Scientist: The target is an EthD domain-containing protein from Pleosporales: MAATPATKYPVVLVTVATRKEGVTRAEFYKHNETYYAPLLEQKAGKVHPLAWNRLYHVDESEAPIGLSRVLIGSDSADDVFDWDCKGEMVFADELHLQQFITFMHSEEALVVLAEEEKFADPTKTKLLVMKRGGCEIGL

The starting binder is this nanobody: DVQLQESGGGLVQAGGSLRLSCAASGSISSFLMMGWWRQAPGKEREFVARILGGVEIKLADSVKGRFTISIDSAENTLALQMNRLKPEDTAVYYCFARRFSSYWGQGTQVTVSS

Modelled complex:
Amino acid sequence: MAATPATKYPVVLVTVATRKEGVTRAEFYKHNETYYAPLLEQKAGKVHPLAWNRLYHVDESEAPIGLSRVLIGSDSADDVFDWDCKGEMVFADELHLQQFITFMHSEEALVVLAEEEKFADPTKTKLLVMKRGGCEIGL
Amino acid sequence: DVQLQESGGGLVQAGGSLRLSCAASGSISSFLMMGWWRQAPGKEREFVARILGGVEIKLADSVKGRFTISIDSAENTLALQMNRLKPEDTAVYYCFARRFSSYWGQGTQVTVSS
């Protein structure tokens, strides 16, 4: 009996990051996409995640989707969504994740932490190892 | 698992000095960032000082010239020397340490009377 996993790369690191005081969401988005993400890729090199998917809040003034920002539930769910970027870092396997963690503990990661401090609050960064399920689109 | 323990808090008169220490259960040199945050009653936790890579120091503007952050390698502790204390420095002071994960201490009370 052969059971094929729903996803090829089930090992993930889920991250949340919050902007530091005095930084707008637009500035946070721009810095994270323009400076921080490329820097992490450059410094991590071979041990960088296979993919790093990033989600940001939609500004309510951006009503081009024609929908309320909150579709189900209430503002009391703010704790769950009280972040400015939610990320999913996808790894080939546990060894790859361990190699990335080792890099993040190294002195080479100091420049990455210093860059994070320019736009994000390091005391609100949270990371959790999770298992990625299936992908419905199959791309 | 990492545990952080603060000490050195207490009651002091305005103009006085205190030295806070934070001991870690493992080698303090293993952290990429260590620092101090504080929380006064009814206020949000706020940044005081941090040291990055054991050498790069940043202080909040409100404490520059009065507070000094350092690592004591012999004692394996993070220290905060607080001079010329003001009543507005009254707060619970928390030690913070980060490598990949982040860790907080339980806090130590500093009370500055006028």
């Amino acid at each position: 009996m052969a059971a094929t996993p729903a996803t090829k790369y089930p090992v993930v690191l889920v991250t949340v990051a919050t902007r530091k005081e005095g930084v707008t969401r637009a500035e946070f988005y721009k810095h994270n996409e323009t400076y921080y993400a490329p820097l992490l890729e450059q410094k991590a090199g071979k041990v960088h995640p296979l993919a790093w998917n990033r989600l940001y809040h939609v500004d309510e003034s951006e009503a081009p989707i024609g929908l309320s920002r909150v579709l189900i539930g209430s503002d009391s769910a703010d704790d769950v969504f009280d972040w400015d970027c939610k990320g999913e870092m996808v790894f080939a396997d546990e060894l790859h994740l361990q190699q990335f963690i080792t890099f993040m503990h190294s002195e080479e990661a100091l420049v990455v932490l210093a860059e994070e401090e320019k736009f994000a609050d390091p005391t609100k960064t949270k990371l959790l190892v999770m298992k990625r399920g299936g992908c419905e689109i199959g791309l | 698992d990492v545990q952080l323990q603060e000490s050195g808090g207490g009651l002091v008169q305005a103009g006085g000095s205190l030295r806070l220490s934070c001991a870690a259960s493992g080698s303090i040199s293993s952290f990429l960032m260590m620092g101090w945050w504080r929380q006064a009653p009814g206020k949000e936790r706020e940044f005081v000082a941090r040291i990055l890579g054991g050498v790069e120091i940043k202080l909040a503007d409100s404490v520059k010239g009065r507070f000094t952050i350092s690592i004591d390698s012999a004692e394996n502790t993070l220290a905060l020397q607080m001079n010329r204390l003001k009543p507005e420095d009254t707060a619970v002071y928390y030690c913070f340490a980060r490598r990949f994960s982040s860790y907080w201490g339980q806090g130590t009370q500093v009370t500055v009377s006028s």

Where does it sit?

Colleague: Against the target's helical residues from I101 to E117 and the stretch from P122 to L127. Numbering is sequential along each chain, with no antibody scheme. All structures and binding effects here are computed, not measured.

Scientist: Take I28V/F100I. Binder I28 in CDR1 has no stable contact, while F100 in CDR3 lies against target L13, I101, M104, H105 and L127 and hydrogen-bonds to H105 through its backbone. Is predicted binding better, or not?

Colleague: Better, so this becomes the parent, the design to build on. V28 stays uninvolved. I100 keeps most of the contacts but loses L13 and the hydrogen bond, and binder R98 gains a bond to the target's P122 backbone. Isoleucine may suit this largely hydrophobic patch, though neither mutation is isolated.

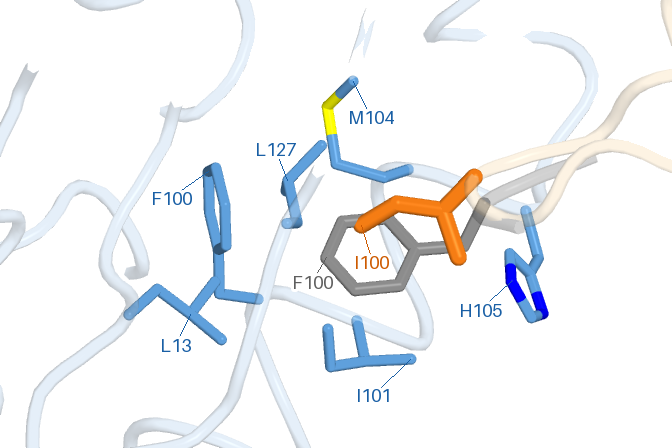
F100I beside target L13, I101, M104, H105 and L127, with the old side chain gray, the new orange and target residues blue. Dashes in these pictures mark polar contacts in a single prediction; the text goes by what most predictions agree on, which may be fewer bonds.

Scientist: In CDR2, R50 forms a salt bridge with target E117, and G53 grazes L110. Would you keep R50E/G53R or drop it?

Colleague: Drop it; predicted binding suffers badly, and no reliable pose emerges. A glutamate facing E117 plausibly turns attraction into repulsion, though R53 may contribute.

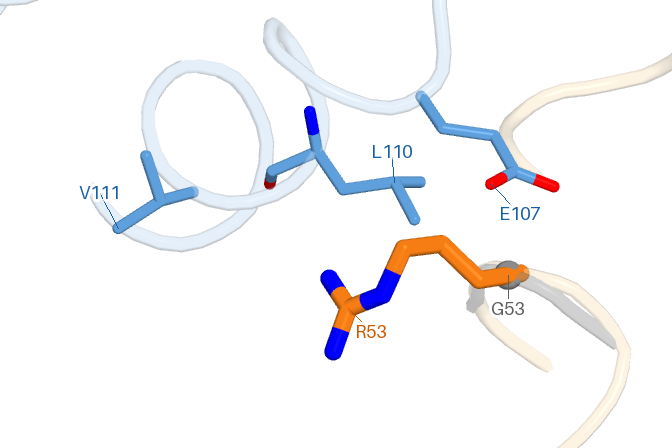
G53R laid onto the parent's pose, near target E107, L110 and V111.

Scientist: G53K/I100F changes that glycine and the isoleucine lying on target I101, M104, H105 and L127. Would binding suffer?

Colleague: Yes, it's predicted to. K53 pairs with target E107 and touches L110, and F100 regains its hydrogen bond, but binder R98 loses its contacts with target P122 and T125. Those losses may outweigh the gains.

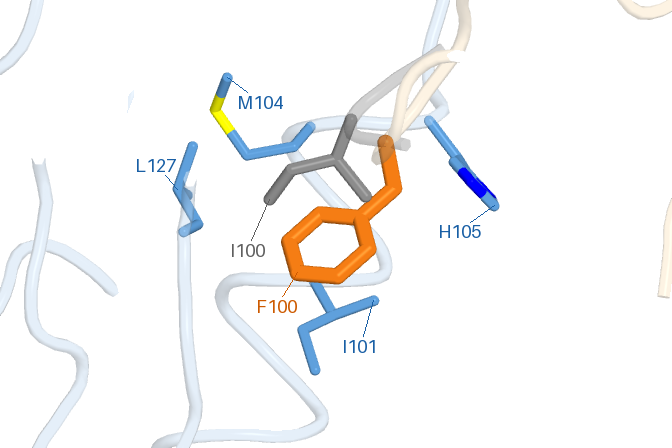
I100F beside target I101, M104, H105 and L127.

Scientist: L52 rests on target L110, L113 and A114, and F96 on T123. R98 touches L113 and T125, pairs with E116 and bonds to P122's backbone. Does L52Y/F96Y/R98F reduce affinity?

Colleague: Yes, predicted affinity falls sharply, with no dependable pose. Phenylalanine cannot replace arginine's salt bridge, and the tyrosines may crowd the interface.

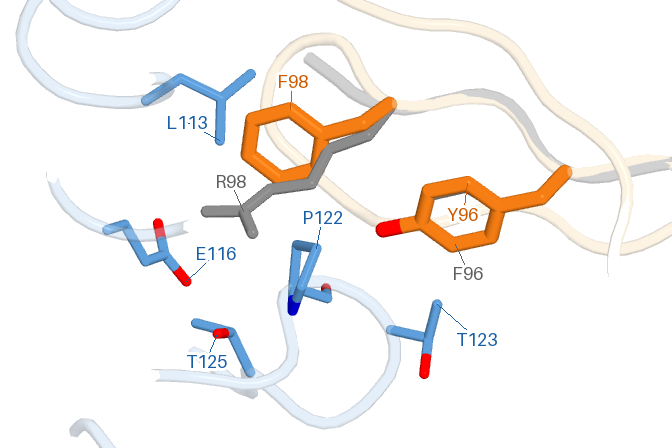
R98F and F96Y laid onto the parent's pose, near target L113, E116, P122, T123 and T125.

Scientist: G53 still only brushes target L110, and R99 in CDR3 leans on H105. Is modelled binding better after G53L/R99T?

Colleague: Better, yes, and it's the new parent. L53 nestles against target H105, L110 and L113, while T99 makes no lasting contact. Binder S30 gains a backbone bond to H105 and M33 reaches E117, although L32, M33 and R98 each lose a leucine contact and binder E44 nears target E21. Leucine probably covers hydrophobic surface that glycine couldn't, but R99T may share the credit.

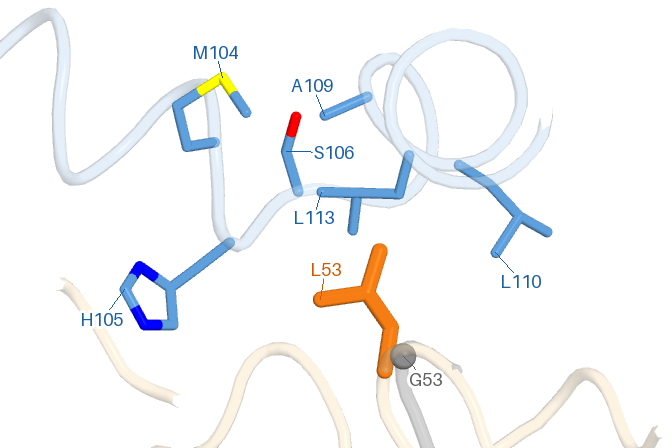
G53L with the old binder laid onto the new pose, near target M104, H105, L110 and L113.

Scientist: I100 now touches target I101 and L127, and S102 in CDR3 hydrogen-bonds to T125's backbone. Keep I100F/S102N or drop it?

Colleague: Drop it; computed binding weakens. F100 adds target H105, and N102 bonds to the backbones of both T123 and T125, but binder L32 loses L113. The contacts don't clearly explain the decline.

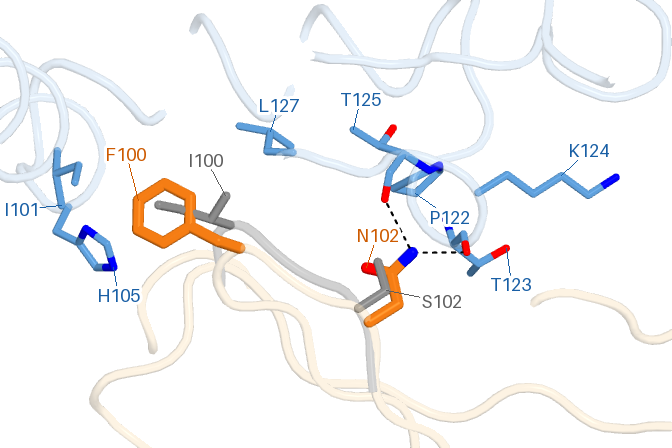
I100F and S102N near target I101, H105, T123, T125 and L127.

Scientist: I100F/S101G/S102N also changes binder S101, which just skims target L127. Would binding suffer?

Colleague: Yes, heavily, the predictions say. N102 makes both bonds, but G101 has no stable contact and F100 loses L127. Only S101G separates this from the previous mutant, so glycine appears to deepen the loss, perhaps by loosening the loop.

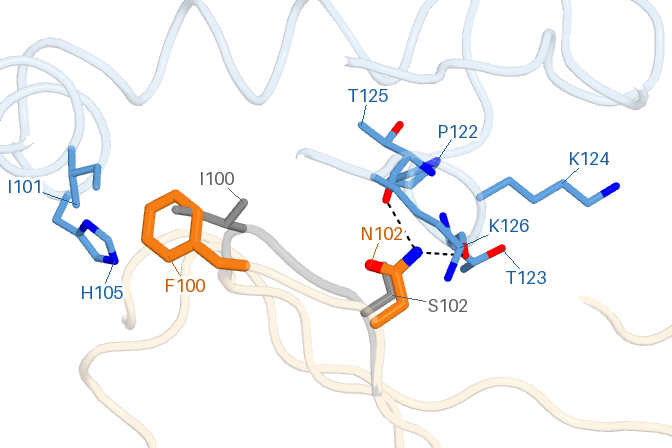
I100F and S102N near target I101, H105, T123 and T125.

Scientist: In the parent, L52 sits on target L113 and A114, while R98 pairs with E116 and touches T125. Does L52W/R98F reduce affinity?

Colleague: Yes, expected affinity drops steeply, and the pose is uncertain. Again an aromatic at 52 accompanies the loss of R98, so bulk and missing charge can't be told apart.

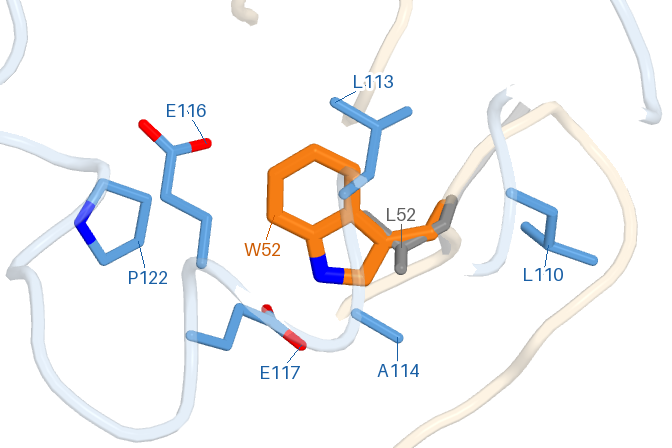
L52W laid onto the parent's pose, near target L113, A114, E116 and E117.

Scientist: L52I/E56Y changes that leucine and its CDR2 neighbor E56, which lightly touches target L110 and A114. Is binding better, or not?

Colleague: Not. It's predicted to be far worse, without a trustworthy pose. Position 52 may need leucine's particular shape, or the tyrosine may not fit.

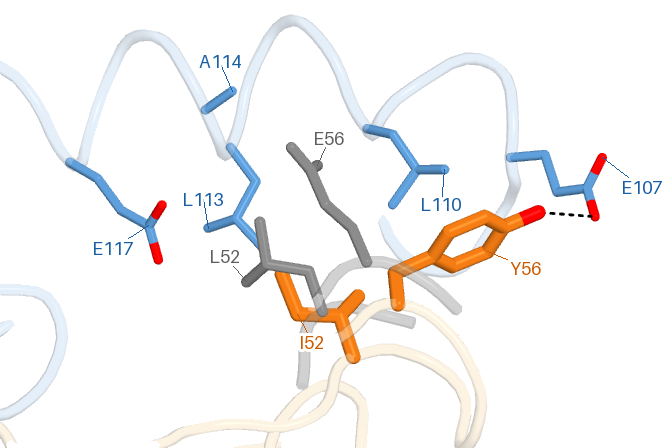
L52I and E56Y near target E107, L110, L113, A114 and E117.

Scientist: V55 in CDR2 lies on target L110, I100 on I101 and L127, and S102 bonds to T125. Keep V55K/I100F/S102N or drop it?

Colleague: Keep it as the parent; predicted binding improves. K55 forms a salt bridge with target E107. F100 keeps both packing partners and adds a backbone-to-backbone bond with L127, while N102 bonds to T123 and T125. I100F/S102N alone lost ground, so V55K makes the difference, probably through its charge pairing.

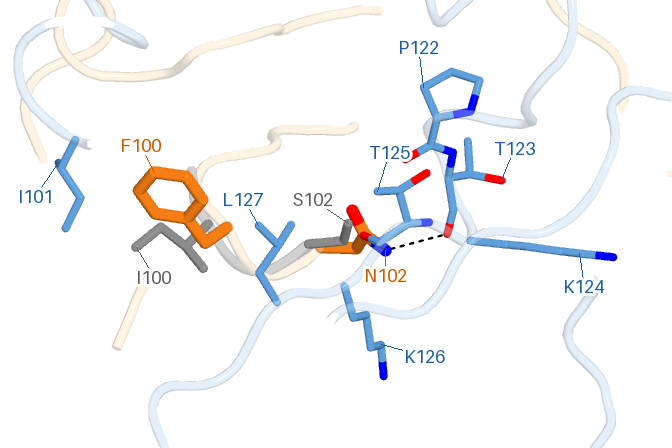
I100F and S102N near target I101, T123, T125 and L127.

Scientist: L32 in CDR1 contacts target M104, H105 and L113, and R50 still pairs with E117. With L32Q/R50I, would binding suffer?

Colleague: Yes, severely, in the model. Q32 keeps H105 and L113 and bonds to M104's backbone, but I50 only grazes P122. The salt bridge goes, as does binder S30's hydrogen bond, and new packing elsewhere apparently can't compensate.

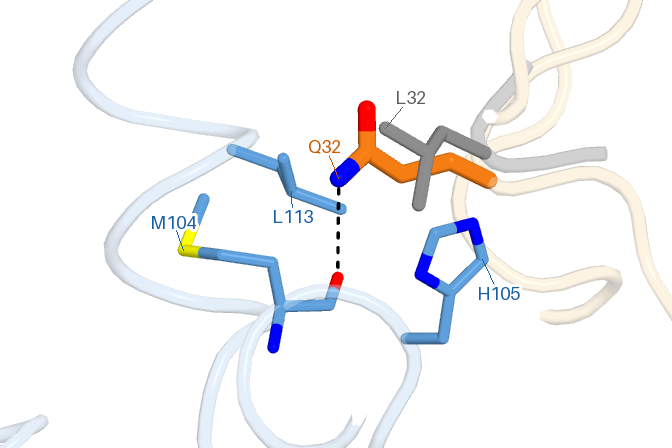
L32Q beside target M104, H105 and L113.

Scientist: M33 in CDR1 touches target E117 and P122, and K58 in CDR2 sits near the like-charged K20. Does M33I/R50N/K58V, which also replaces E117's partner, reduce affinity?

Colleague: Yes, computed affinity plunges, and no pose is convincing. Any relief from removing the lysine is probably outweighed by losing the salt bridge or methionine's flexible packing.

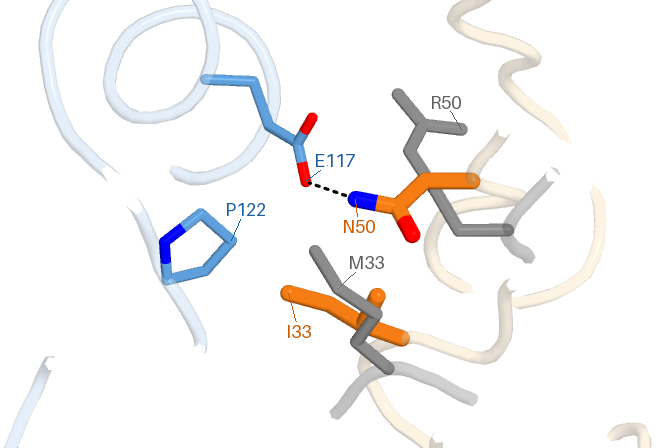
M33I and R50N near target E117 and P122.

Scientist: L32N/R50L/R98G replaces the leucine on target M104, H105 and L113, and the arginines paired with E117 and E116. Is binding better?

Colleague: No, it's predicted to be much worse, with no reliable placement. Both glutamates lose their partners and a hydrophobic contact turns polar, and any of these could be costly.

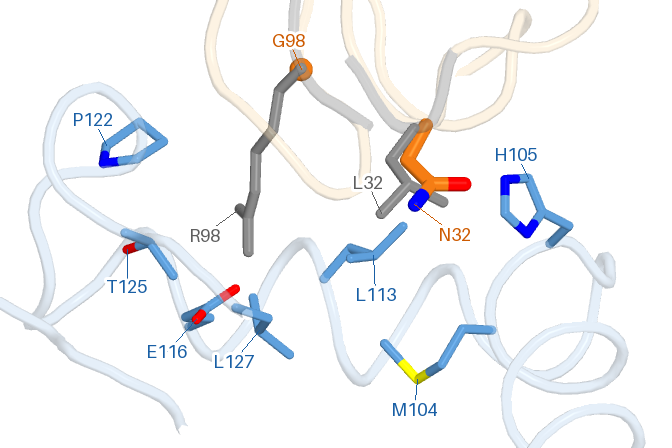
L32N and R98G laid onto the parent's pose, near target M104, H105, L113 and E116.

Scientist: L32K/R50Y/L53Y changes the same leucine, E117's arginine partner, and L53, which lies on target H105, L110 and L113. Keep or drop?

Colleague: Drop it; modelled binding suffers greatly and the pose is unresolved. Likely problems are a charge against hydrophobic surface, a bulky ring at 53 and the missing salt bridge.

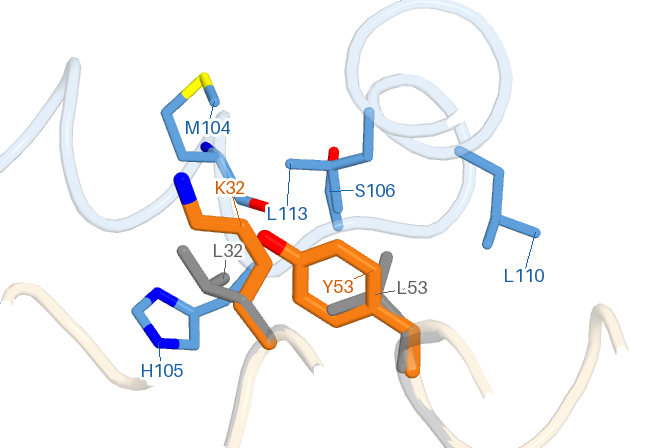
L53Y and L32K laid onto the parent's pose, near target M104, H105, L110 and L113.

Scientist: L53H/N102Q alters that helix-facing L53 and the asparagine bonded to target T123 and T125. Would binding suffer?

Colleague: Yes, the predicted loss is large. H53 merely brushes target L110 and A114, and Q102 bonds to P122's backbone instead. Binder S30 and F100 lose their backbone bonds, though F100 gains M104. Histidine may pack less well, and the longer glutamine may shift the loop.

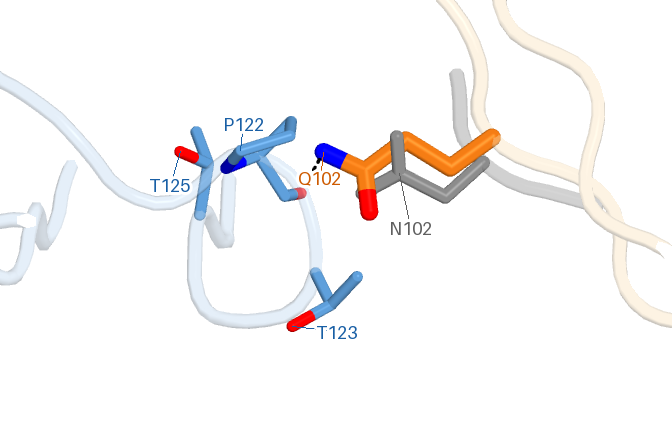
N102Q with the old binder laid onto the new pose, near target P122, T123 and T125.

Scientist: Which design is best overall?

Colleague: The one carrying I28V/G53L/V55K/R99T/S102N, with F100 restored: DVQLQESGGGLVQAGGSLRLSCAASGSVSSFLMMGWWRQAPGKEREFVARILLGKEIKLADSVKGRFTISIDSAENTLALQMNRLKPEDTAVYYCFARTFSNYWGQGTQVTVSS

Its predicted binding is far better than the start's, with moderate confidence in the interface.

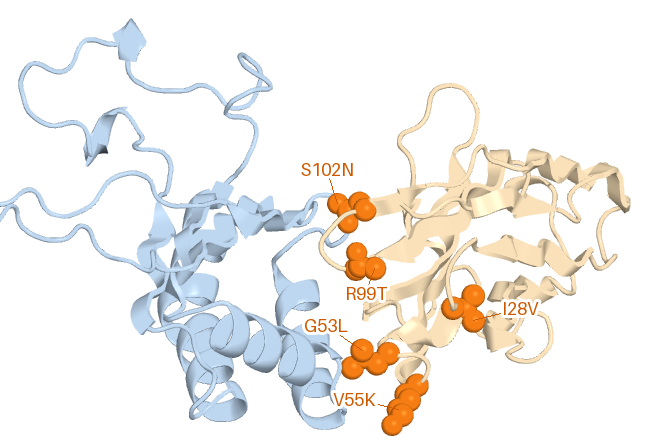
The final complex, with the target pale blue, the binder pale orange and side chains that differ from the start as orange spheres.

Scientist: So what does this target want from a binder?

Colleague: The predictions favor hydrophobic packing bordered by positive charges. Binder leucines at 32, 52 and 53 cover the target surface around H105, L110 and L113, while R50, K55 and R98 meet its E117, E107 and E116. Binder 100 takes isoleucine or phenylalanine against target I101 and L127, depending on the other mutations. N102 bonds to the target's T123 and T125 backbones, and binder W37, F96 and W104 surround T123.

They disfavor glycine at binder 101, losing either arginine, and polar or aromatic replacements for those leucines. Most of those mutations came in groups, so their individual costs remain uncertain.